# A nanobody against a SpoIIAA-like protein from Flavobacteriaceae

The surface covered by this nanobody joined a hydrophobic stretch of helix to neighbouring polar side chains and exposed loop backbone. The target was a SpoIIAA-like protein from Flavobacteriaceae, possibly a single domain of it. Binding was never measured, and every structure and outcome here is a computed prediction.

Target: MQEQLDFCELDFYENYVICRINEGEEIDAKKNNLQTDAIIKHFKGKPFVYITHRVNSYSVDPKIYYDSSEIESLVGFAVVGNTYLAVSNAEIEKLFLKKPFEIFTELDEAVDWAHTILKSK

Starting nanobody: QVQLVETGGGLVQPGGSLKLSCAASGSISSFSFLGWYRQAPGKQRELVATMIDDVGPLSEDSVKGRFTISRDNAKNTVYLQMNSLKPEDTAVYYCNARPGMYSPEDYWGQGTQVTVSS

Here is the predicted structure of the unmutated complex.
Amino acid sequence: MQEQLDFCELDFYENYVICRINEGEEIDAKKNNLQTDAIIKHFKGKPFVYITHRVNSYSVDPKIYYDSSEIESLVGFAVVGNTYLAVSNAEIEKLFLKKPFEIFTELDEAVDWAHTILKSK
Amino acid sequence: QVQLVETGGGLVQPGGSLKLSCAASGSISSFSFLGWYRQAPGKQRELVATMIDDVGPLSEDSVKGRFTISRDNAKNTVYLQMNSLKPEDTAVYYCNARPGMYSPEDYWGQGTQVTVSS
């Protein structure tokens, strides 16, 4: 099931969501709250994995990940990207999130990881 | 263009300390991101400590409390103080600087070897 926000596309599955943020976006606390509110509402408090598929260039205030760390139902965070910037930015962002955080080059790898994380709980 | 040169690596016993220096050829005061990475044999390079504008120093969990990044803008130098060193800290350590955190341009040093062995 897909949901379209002004700044991203959310593609919902049973227990994970794939996000694609639009080109040139600057993700701040306001946009992050809009996105997380939609995701938490969809999963109704059930455990989920968030996958960001970085097909576009955008920036994130990494301090928003402190807020994301407080979401109990968020059990994993995956970044999928194959450019130097997508990967190197994710390595920095990983230091801010207090959840399992992994970086992949292929979407299928991230989906497999999500199933692994969700099966262990 | 900014050139970075790491020094201060070497052989040290477990429990010992080292202080790495990263000397820049130009001003680093305007750089939003300063970081230390390491790469052990057969492993991928990993970020171990960073200093980001408005956030201050952050360290990776395995080195938290043991490694501290700092900067001296007057000397255009970044430091990594490493205490309570362990054999698993053995790696080549690299300095990295970025004008903006999401800037497409960044600068790397050539690395300095740290070996922790009894």

Residues are numbered sequentially along each chain, without an antibody scheme. At the start, the binder's CDR2, helped by F33 in CDR1 and framework L47, covered target I92, L95 and F96. CDR3 reached target S59, V60, Y84, N89 and E93. Each mutant was built on, and compared with, the best design so far, called the incumbent.

## 1. F33Y + R98I

Set against the starting design, F33Y + R98I was predicted to bind far worse. Binder F33 had rested on target I92, and binder R98 had hydrogen-bonded to target N89. The mutations added a hydroxyl beside a hydrophobic residue and removed a hydrogen-bond donor, but the mutant could not be placed reliably enough to blame either.

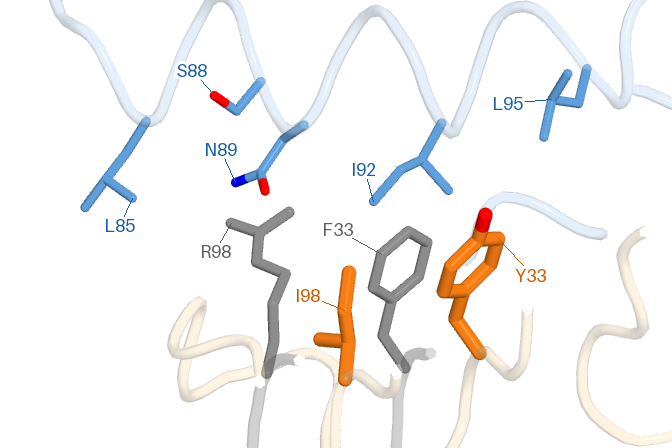
R98I and F33Y near target N89 and I92, with old side chains gray, new ones orange and target residues blue. The close-ups each come from a single predicted structure, whose polar contacts are dashed; the description keeps to bonds found in a majority of the models.

## 2. F33V + P104E

With F33V + P104E, the complex was predicted to form about as readily as before. The smaller valine only grazed target I92, while the glutamate in CDR3 lay against target L85, which proline had scarcely reached. The loss and gain may have cancelled, and the starting design stayed.

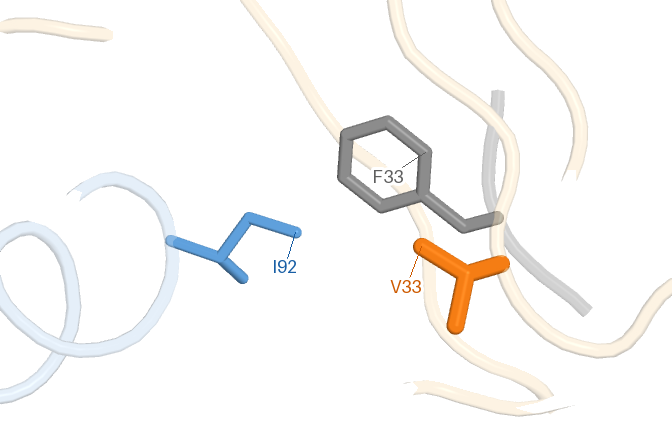
F33V beside target I92.

## 3. V55W + L58V

Think of V55W + L58V as a downgrade to predicted binding. In CDR2, tryptophan kept valine's contacts with target K63 and F96 and added Y66. The shortened residue 58 still met target F96 but lost L95. Extra bulk at one position apparently did not make up for lost reach at the other.

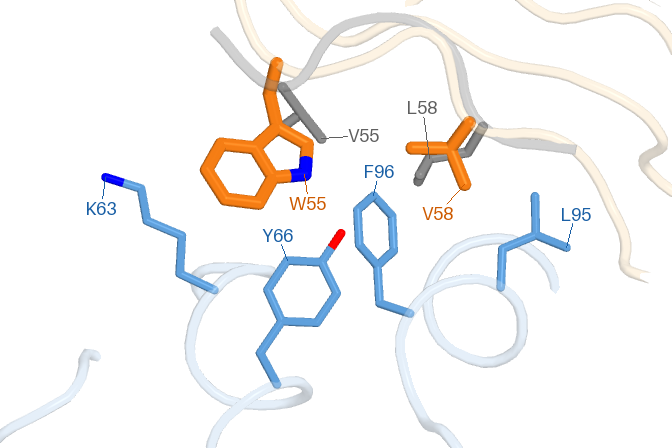
V55W and L58V with target K63, Y66, L95 and F96.

## 4. Y102I + P104F

The binder was modified through Y102I + P104F, and its predicted affinity fell sharply. Binder Y102 had lain against target S59, V60 and N89, hydrogen-bonding to E93 and the V60 backbone. Isoleucine has no side-chain group to make such bonds, a plausible cost. No dependable arrangement emerged to show what phenylalanine did near target L85.

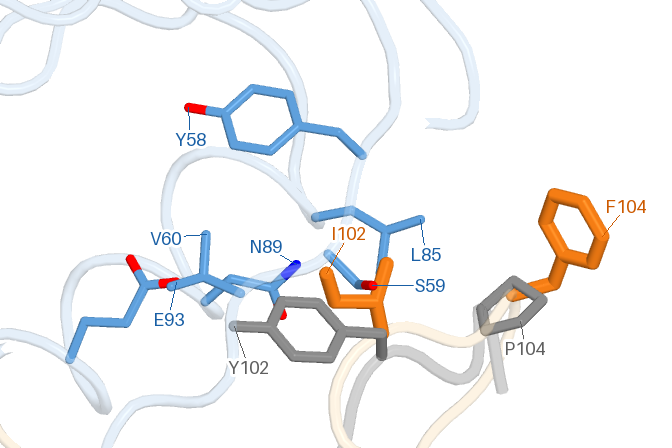
Y102I and P104F laid onto the earlier design's pose, near target V60, L85 and E93.

## 5. L58T + P104Y

Against the incumbent, the modelled binding of L58T + P104Y was inferior. Threonine is shorter and more polar than the leucine that had spanned target L95 and F96, so it probably suited them less well. Tyrosine replaced a proline at the edge of target L85, but the mutant's position was too uncertain to assign new contacts.

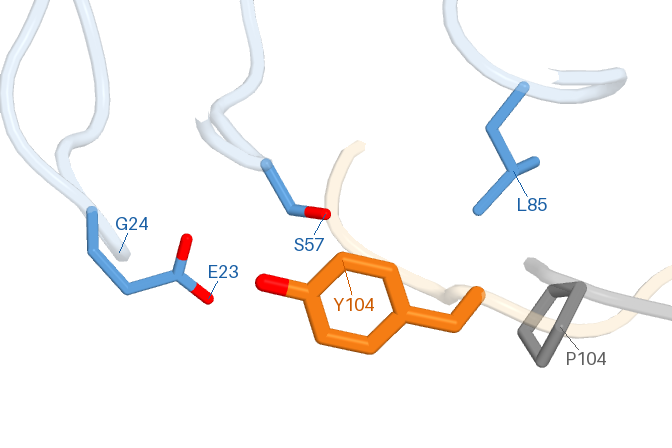
P104Y near target S57 and L85.

## 6. F33Y + L58F

After F33Y + L58F, the complex was expected to form far less readily, and no convincing binding geometry was found. Both mutations enlarged side chains facing the hydrophobic helix, residue 33 at target I92 and residue 58 at target L95 and F96. Crowding was one possible cause.

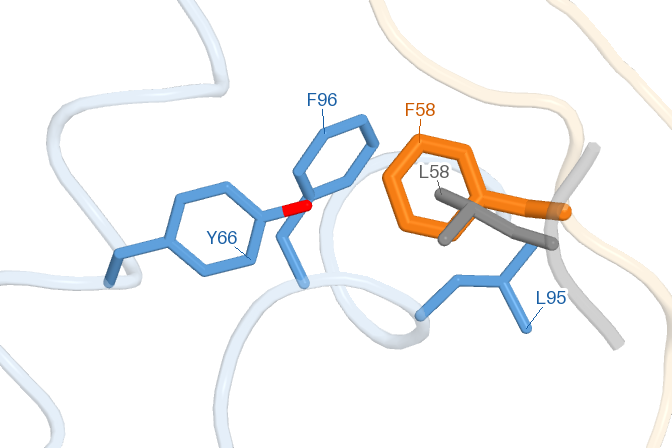
L58F near target Y66, L95 and F96.

## 7. S59F + D106W

S59F + D106W amounted to a predicted step down in binding. Binder S59 in CDR2 had only brushed target L95, whereas D106 in CDR3 had touched and hydrogen-bonded to target Y84. Losing that carboxylate may have mattered, though where the two new rings sat remained unresolved.

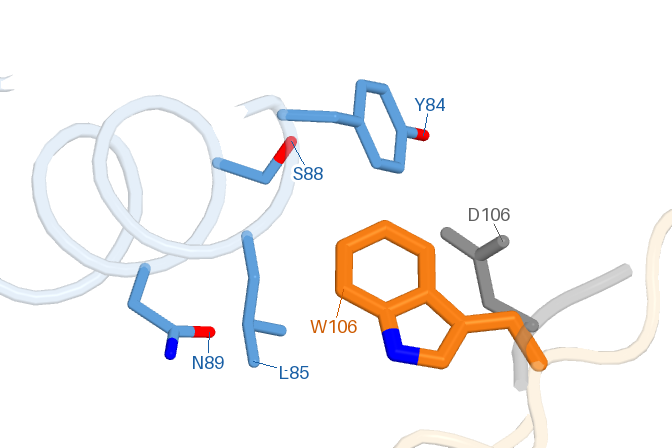
D106W near target Y84, L85, S88 and N89.

## 8. F33Y + T50G

Through F33Y + T50G, predicted affinity rose. Tyrosine kept the contact with target I92, while glycine in CDR2 gave up most of threonine's contact with target L95. Binder I52 newly reached target P62 and I92. Since F33Y had appeared in two losing mutants that retained T50, removing the threonine may have made room for the tyrosine and a closer fit. This mutant became the incumbent.

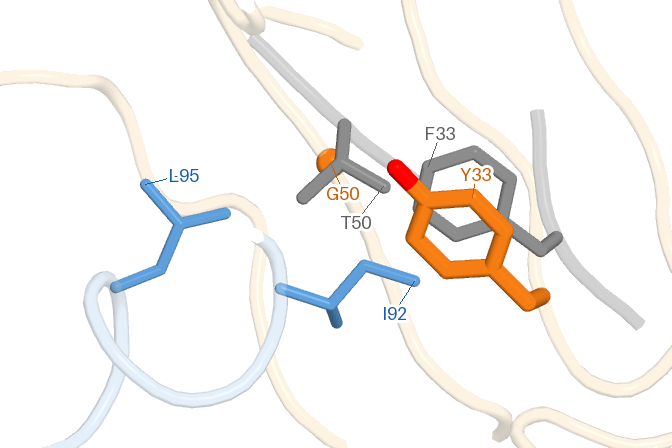
F33Y and T50G with target I92 and L95.

## 9. Y33V + P104E

Compared with the new incumbent, Y33V + P104E was computed to bind much more weakly. Valine hardly reached target I92, and glutamate stayed as marginal to target L85 as proline had been. Binder M101 traded target P62 for N89, and binder Y102 gained target Y58. The same two residues had been neutral in mutant 2, so the ring at 33 perhaps mattered more with glycine at 50.

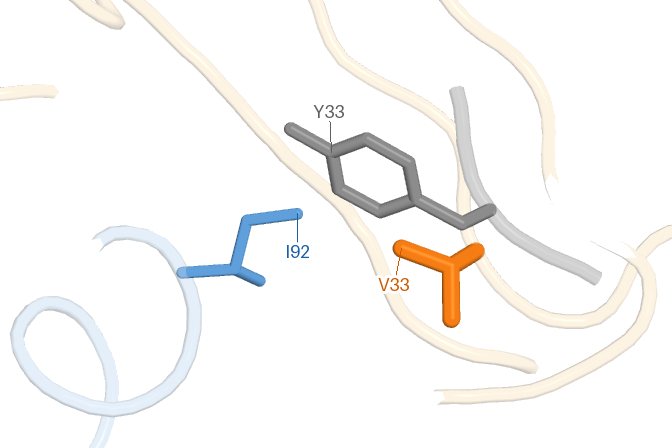
Y33V beside target I92.

## 10. S59R + P104N

With S59R + P104N, the modelled complex formed less readily. Like the residues they replaced, arginine only skimmed target L95 and asparagine only skimmed target L85. Binder I52 lost its contact with target I92, suggesting an indirect loosening that the local contacts did not explain.

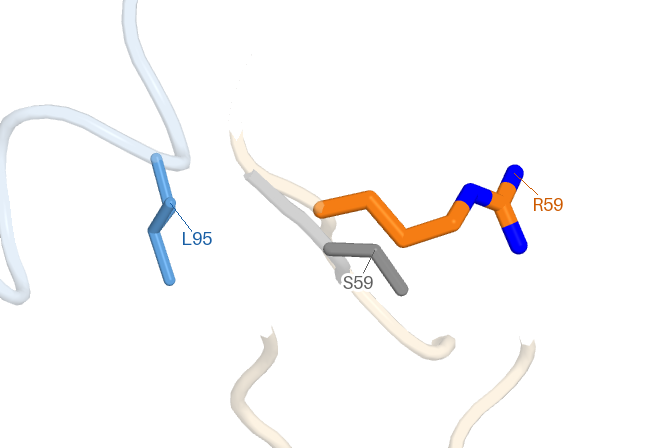
S59R beside target L95.

## 11. V55A + R98I

Think of V55A + R98I as an upgrade to predicted binding. Binder V55 had by now been touching target K63, Y66 and F96, whereas alanine met P62 and F96. Isoleucine lay against target S88 and N89, replacing arginine's hydrogen bonds to both.

The binder also shifted. Its Y33 gained target N89 and its I52 gained target E93, while M101 left target P62 and I92, and Y102 exchanged target V60 for S57. The smaller side chains may have allowed this reseating. R98I had been part of a heavy loss in mutant 1, where T50 and V55 were present, so its value probably depended on context. Both mutations were carried forward.

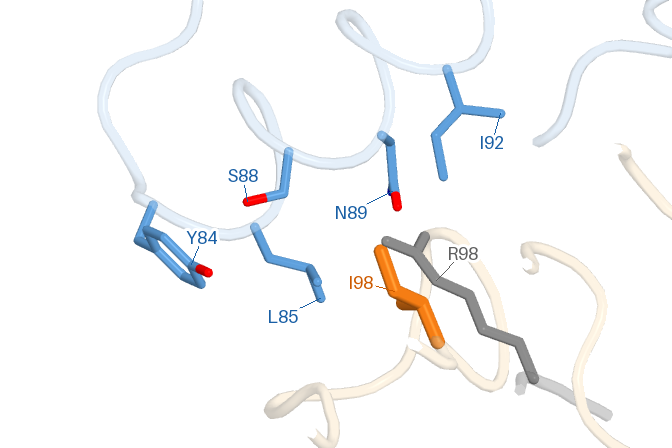
R98I near target S88, N89 and I92.

## 12. Y102H + S103E

Y102H + S103E sharply lowered the binder's predicted affinity and left it without a well-defined placement. In the shifted incumbent, binder Y102 had lain along target S57 and Y58 and hydrogen-bonded to the target E25 backbone. The shorter histidine may not have spanned that distance. Glutamate also added charge where serine had just grazed target L85.

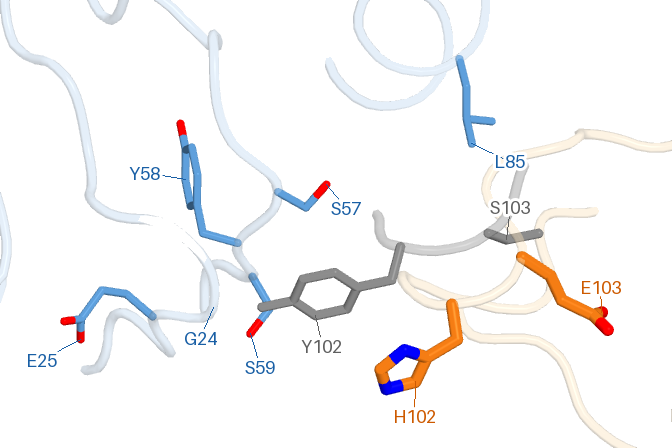
Y102H and S103E laid onto the earlier design's pose, near target E25, S57, Y58 and L85.

## 13. I52Y + Y102A

Set beside the incumbent, I52Y + Y102A was far inferior in predicted binding. Binder I52 had nestled among target P62, I92, E93 and F96, a space that tyrosine may have overfilled. Alanine removed the ring that had met target S57 and Y58. Either could have caused the loss, and the model settled on no credible complex.

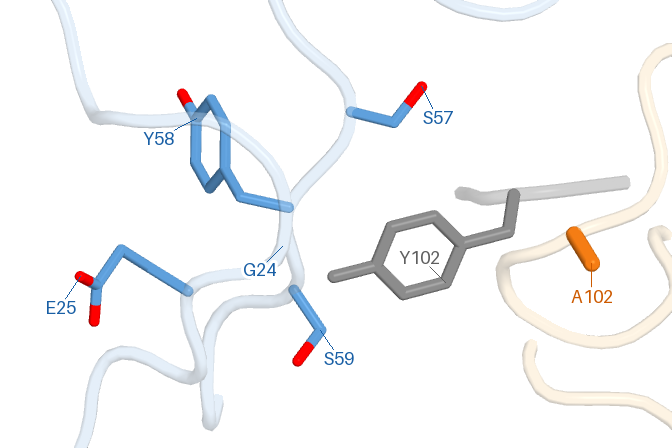
Y102A laid onto the earlier design's pose, near target E25, S57 and Y58.

## 14. Y33F + L58F

Upon Y33F + L58F, the complex was predicted to form much less readily. Binder Y33 had adjoined target N89, I92 and E93, a partly polar setting that could suit its hydroxyl. Phenylalanine at 58 again replaced the leucine against target L95 and F96. The new contacts could not be established.

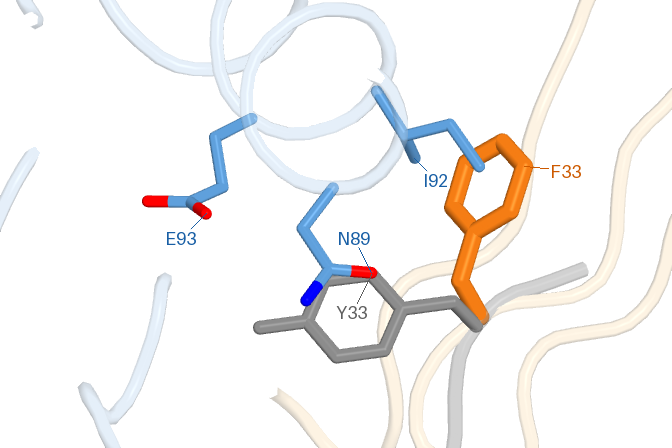
Y33F laid onto the earlier design's pose, near target N89, I92 and E93.

## 15. G50T + L58I

G50T + L58I was a large downgrade to expected binding, with no trustworthy pose. Threonine restored bulk where glycine had sat just within reach of target I92 and L95, consistent with a need for space there. However, isoleucine also moved the branch point of the side chain covering target L95 and F96, so the causes could not be separated.

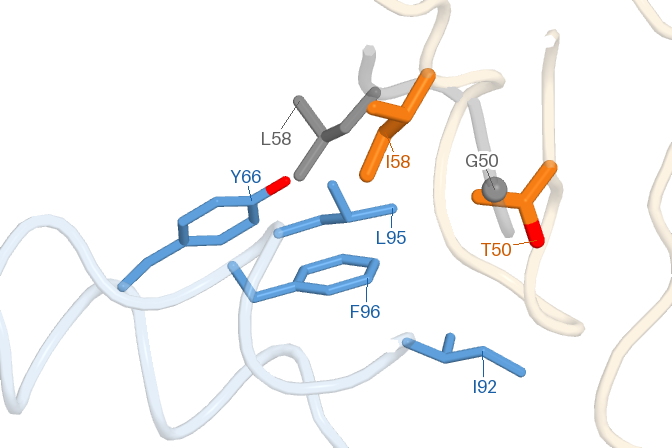
L58I and G50T near target I92, L95 and F96.

## 16. I98K + P104E

With I98K + P104E, computed affinity dropped steeply. Lysine met target I92 instead of S88 and N89, while glutamate leaned on target L85. Binder Y33 lost target N89, I52 lost target E93, and A55 moved from target P62 to K63. Binder L47 gained target E91 and Y102 bonded to the target V60 backbone, evidently without compensating. A long, charged residue at 98 may have undone much of the earlier reseating.

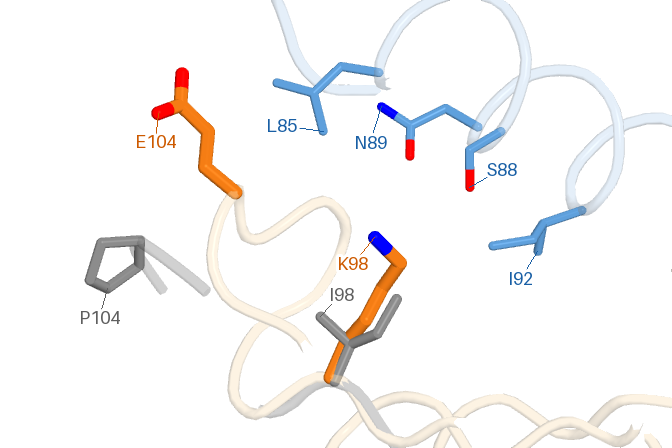
I98K and P104E near target L85, S88, N89 and I92, with the old binder laid onto the new pose.

## 17. S103D + P104E

Against the incumbent, S103D + P104E was predicted to bind better. Serine had merely brushed target L85, but aspartate lay against target S57 and hydrogen-bonded to it through both side chain and backbone. Binder Y102 left target S57, regained V60 and paired backbones with Y58, while the binder G100 backbone bonded to target N89.

E104 remained peripheral to target L85. The contacts therefore pointed toward a short hydrogen-bond acceptor at 103 organizing CDR3, although neither mutation was tested alone. This mutant became the incumbent.

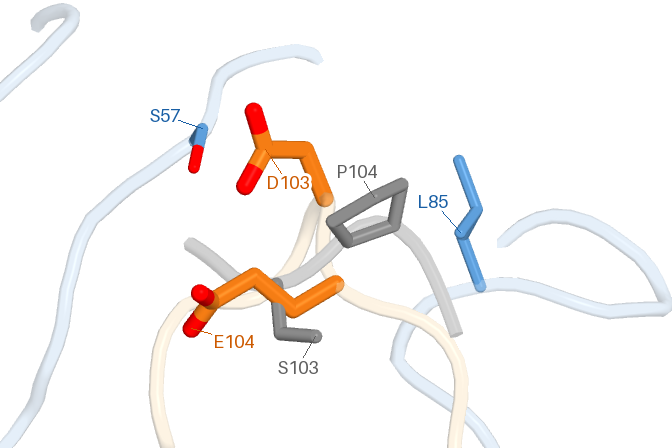
S103D and P104E near target S57 and L85, with the old binder laid onto the new pose.

## 18. L58F + D106N

Think of L58F + D106N as a severe setback to predicted binding. Binder D106 had been hydrogen-bonded to target S88, and neutral asparagine may have been a weaker partner. Phenylalanine once more displaced the leucine on target L95 and F96. The mutant could not be positioned with any assurance, so it was set aside.

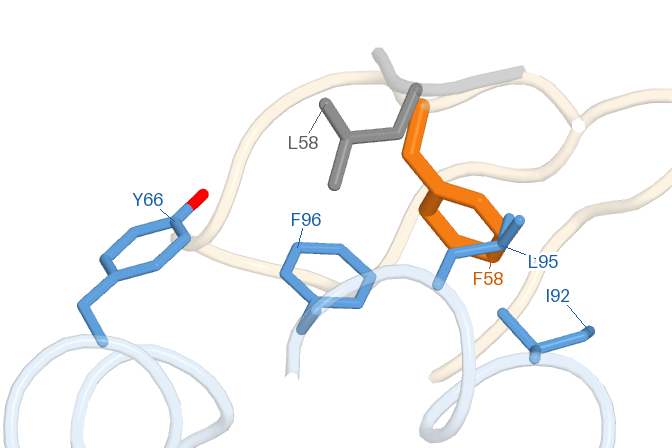
L58F laid onto the earlier design's pose, near target L95 and F96.

## The resulting design

The best design was mutant 17, which carried F33Y + T50G + V55A + R98I + S103D + P104E. Its predicted binding was far better than that of the start, though the modelled interface was only moderately certain.

Final nanobody: QVQLVETGGGLVQPGGSLKLSCAASGSISSFSYLGWYRQAPGKQRELVAGMIDDAGPLSEDSVKGRFTISRDNAKNTVYLQMNSLKPEDTAVYYCNAIPGMYDEEDYWGQGTQVTVSS

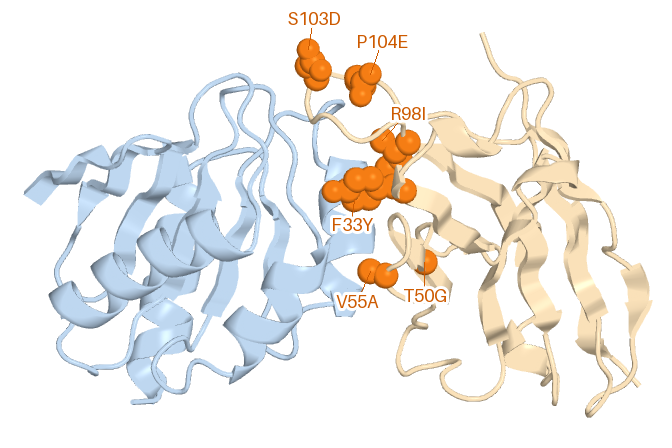
The whole final complex, with the target pale blue, the binder pale orange and side chains that differ from the start as orange spheres.

## What the target wants

Over target P62, I92, L95 and F96, the predictions favored aliphatic cover from binder L47, I52 and L58, with small residues at 50 and 55. They favored tyrosine at binder 33, which finally touched target I92 and hydrogen-bonded to E93, and a compact hydrophobic residue at 98 against target S88 and N89. At the rim, binder D54 formed a salt bridge with target K63.

Along the target's loops, they favored hydrogen bonding from CDR3. Binder Y102 bonded to target R54, E93 and the Y58 backbone, with binder D103 holding target S57 and binder D106 holding target S88. Position 104 showed no clear preference.

The predictions argued against replacing binder L58, Y102 or D106, since every mutant that did so lost ground. They also disfavored restored bulk at 50 and lysine at 98. All mutations came in pairs, and several recurred in both winning and losing mutants, so these preferences apply to side chains in combination.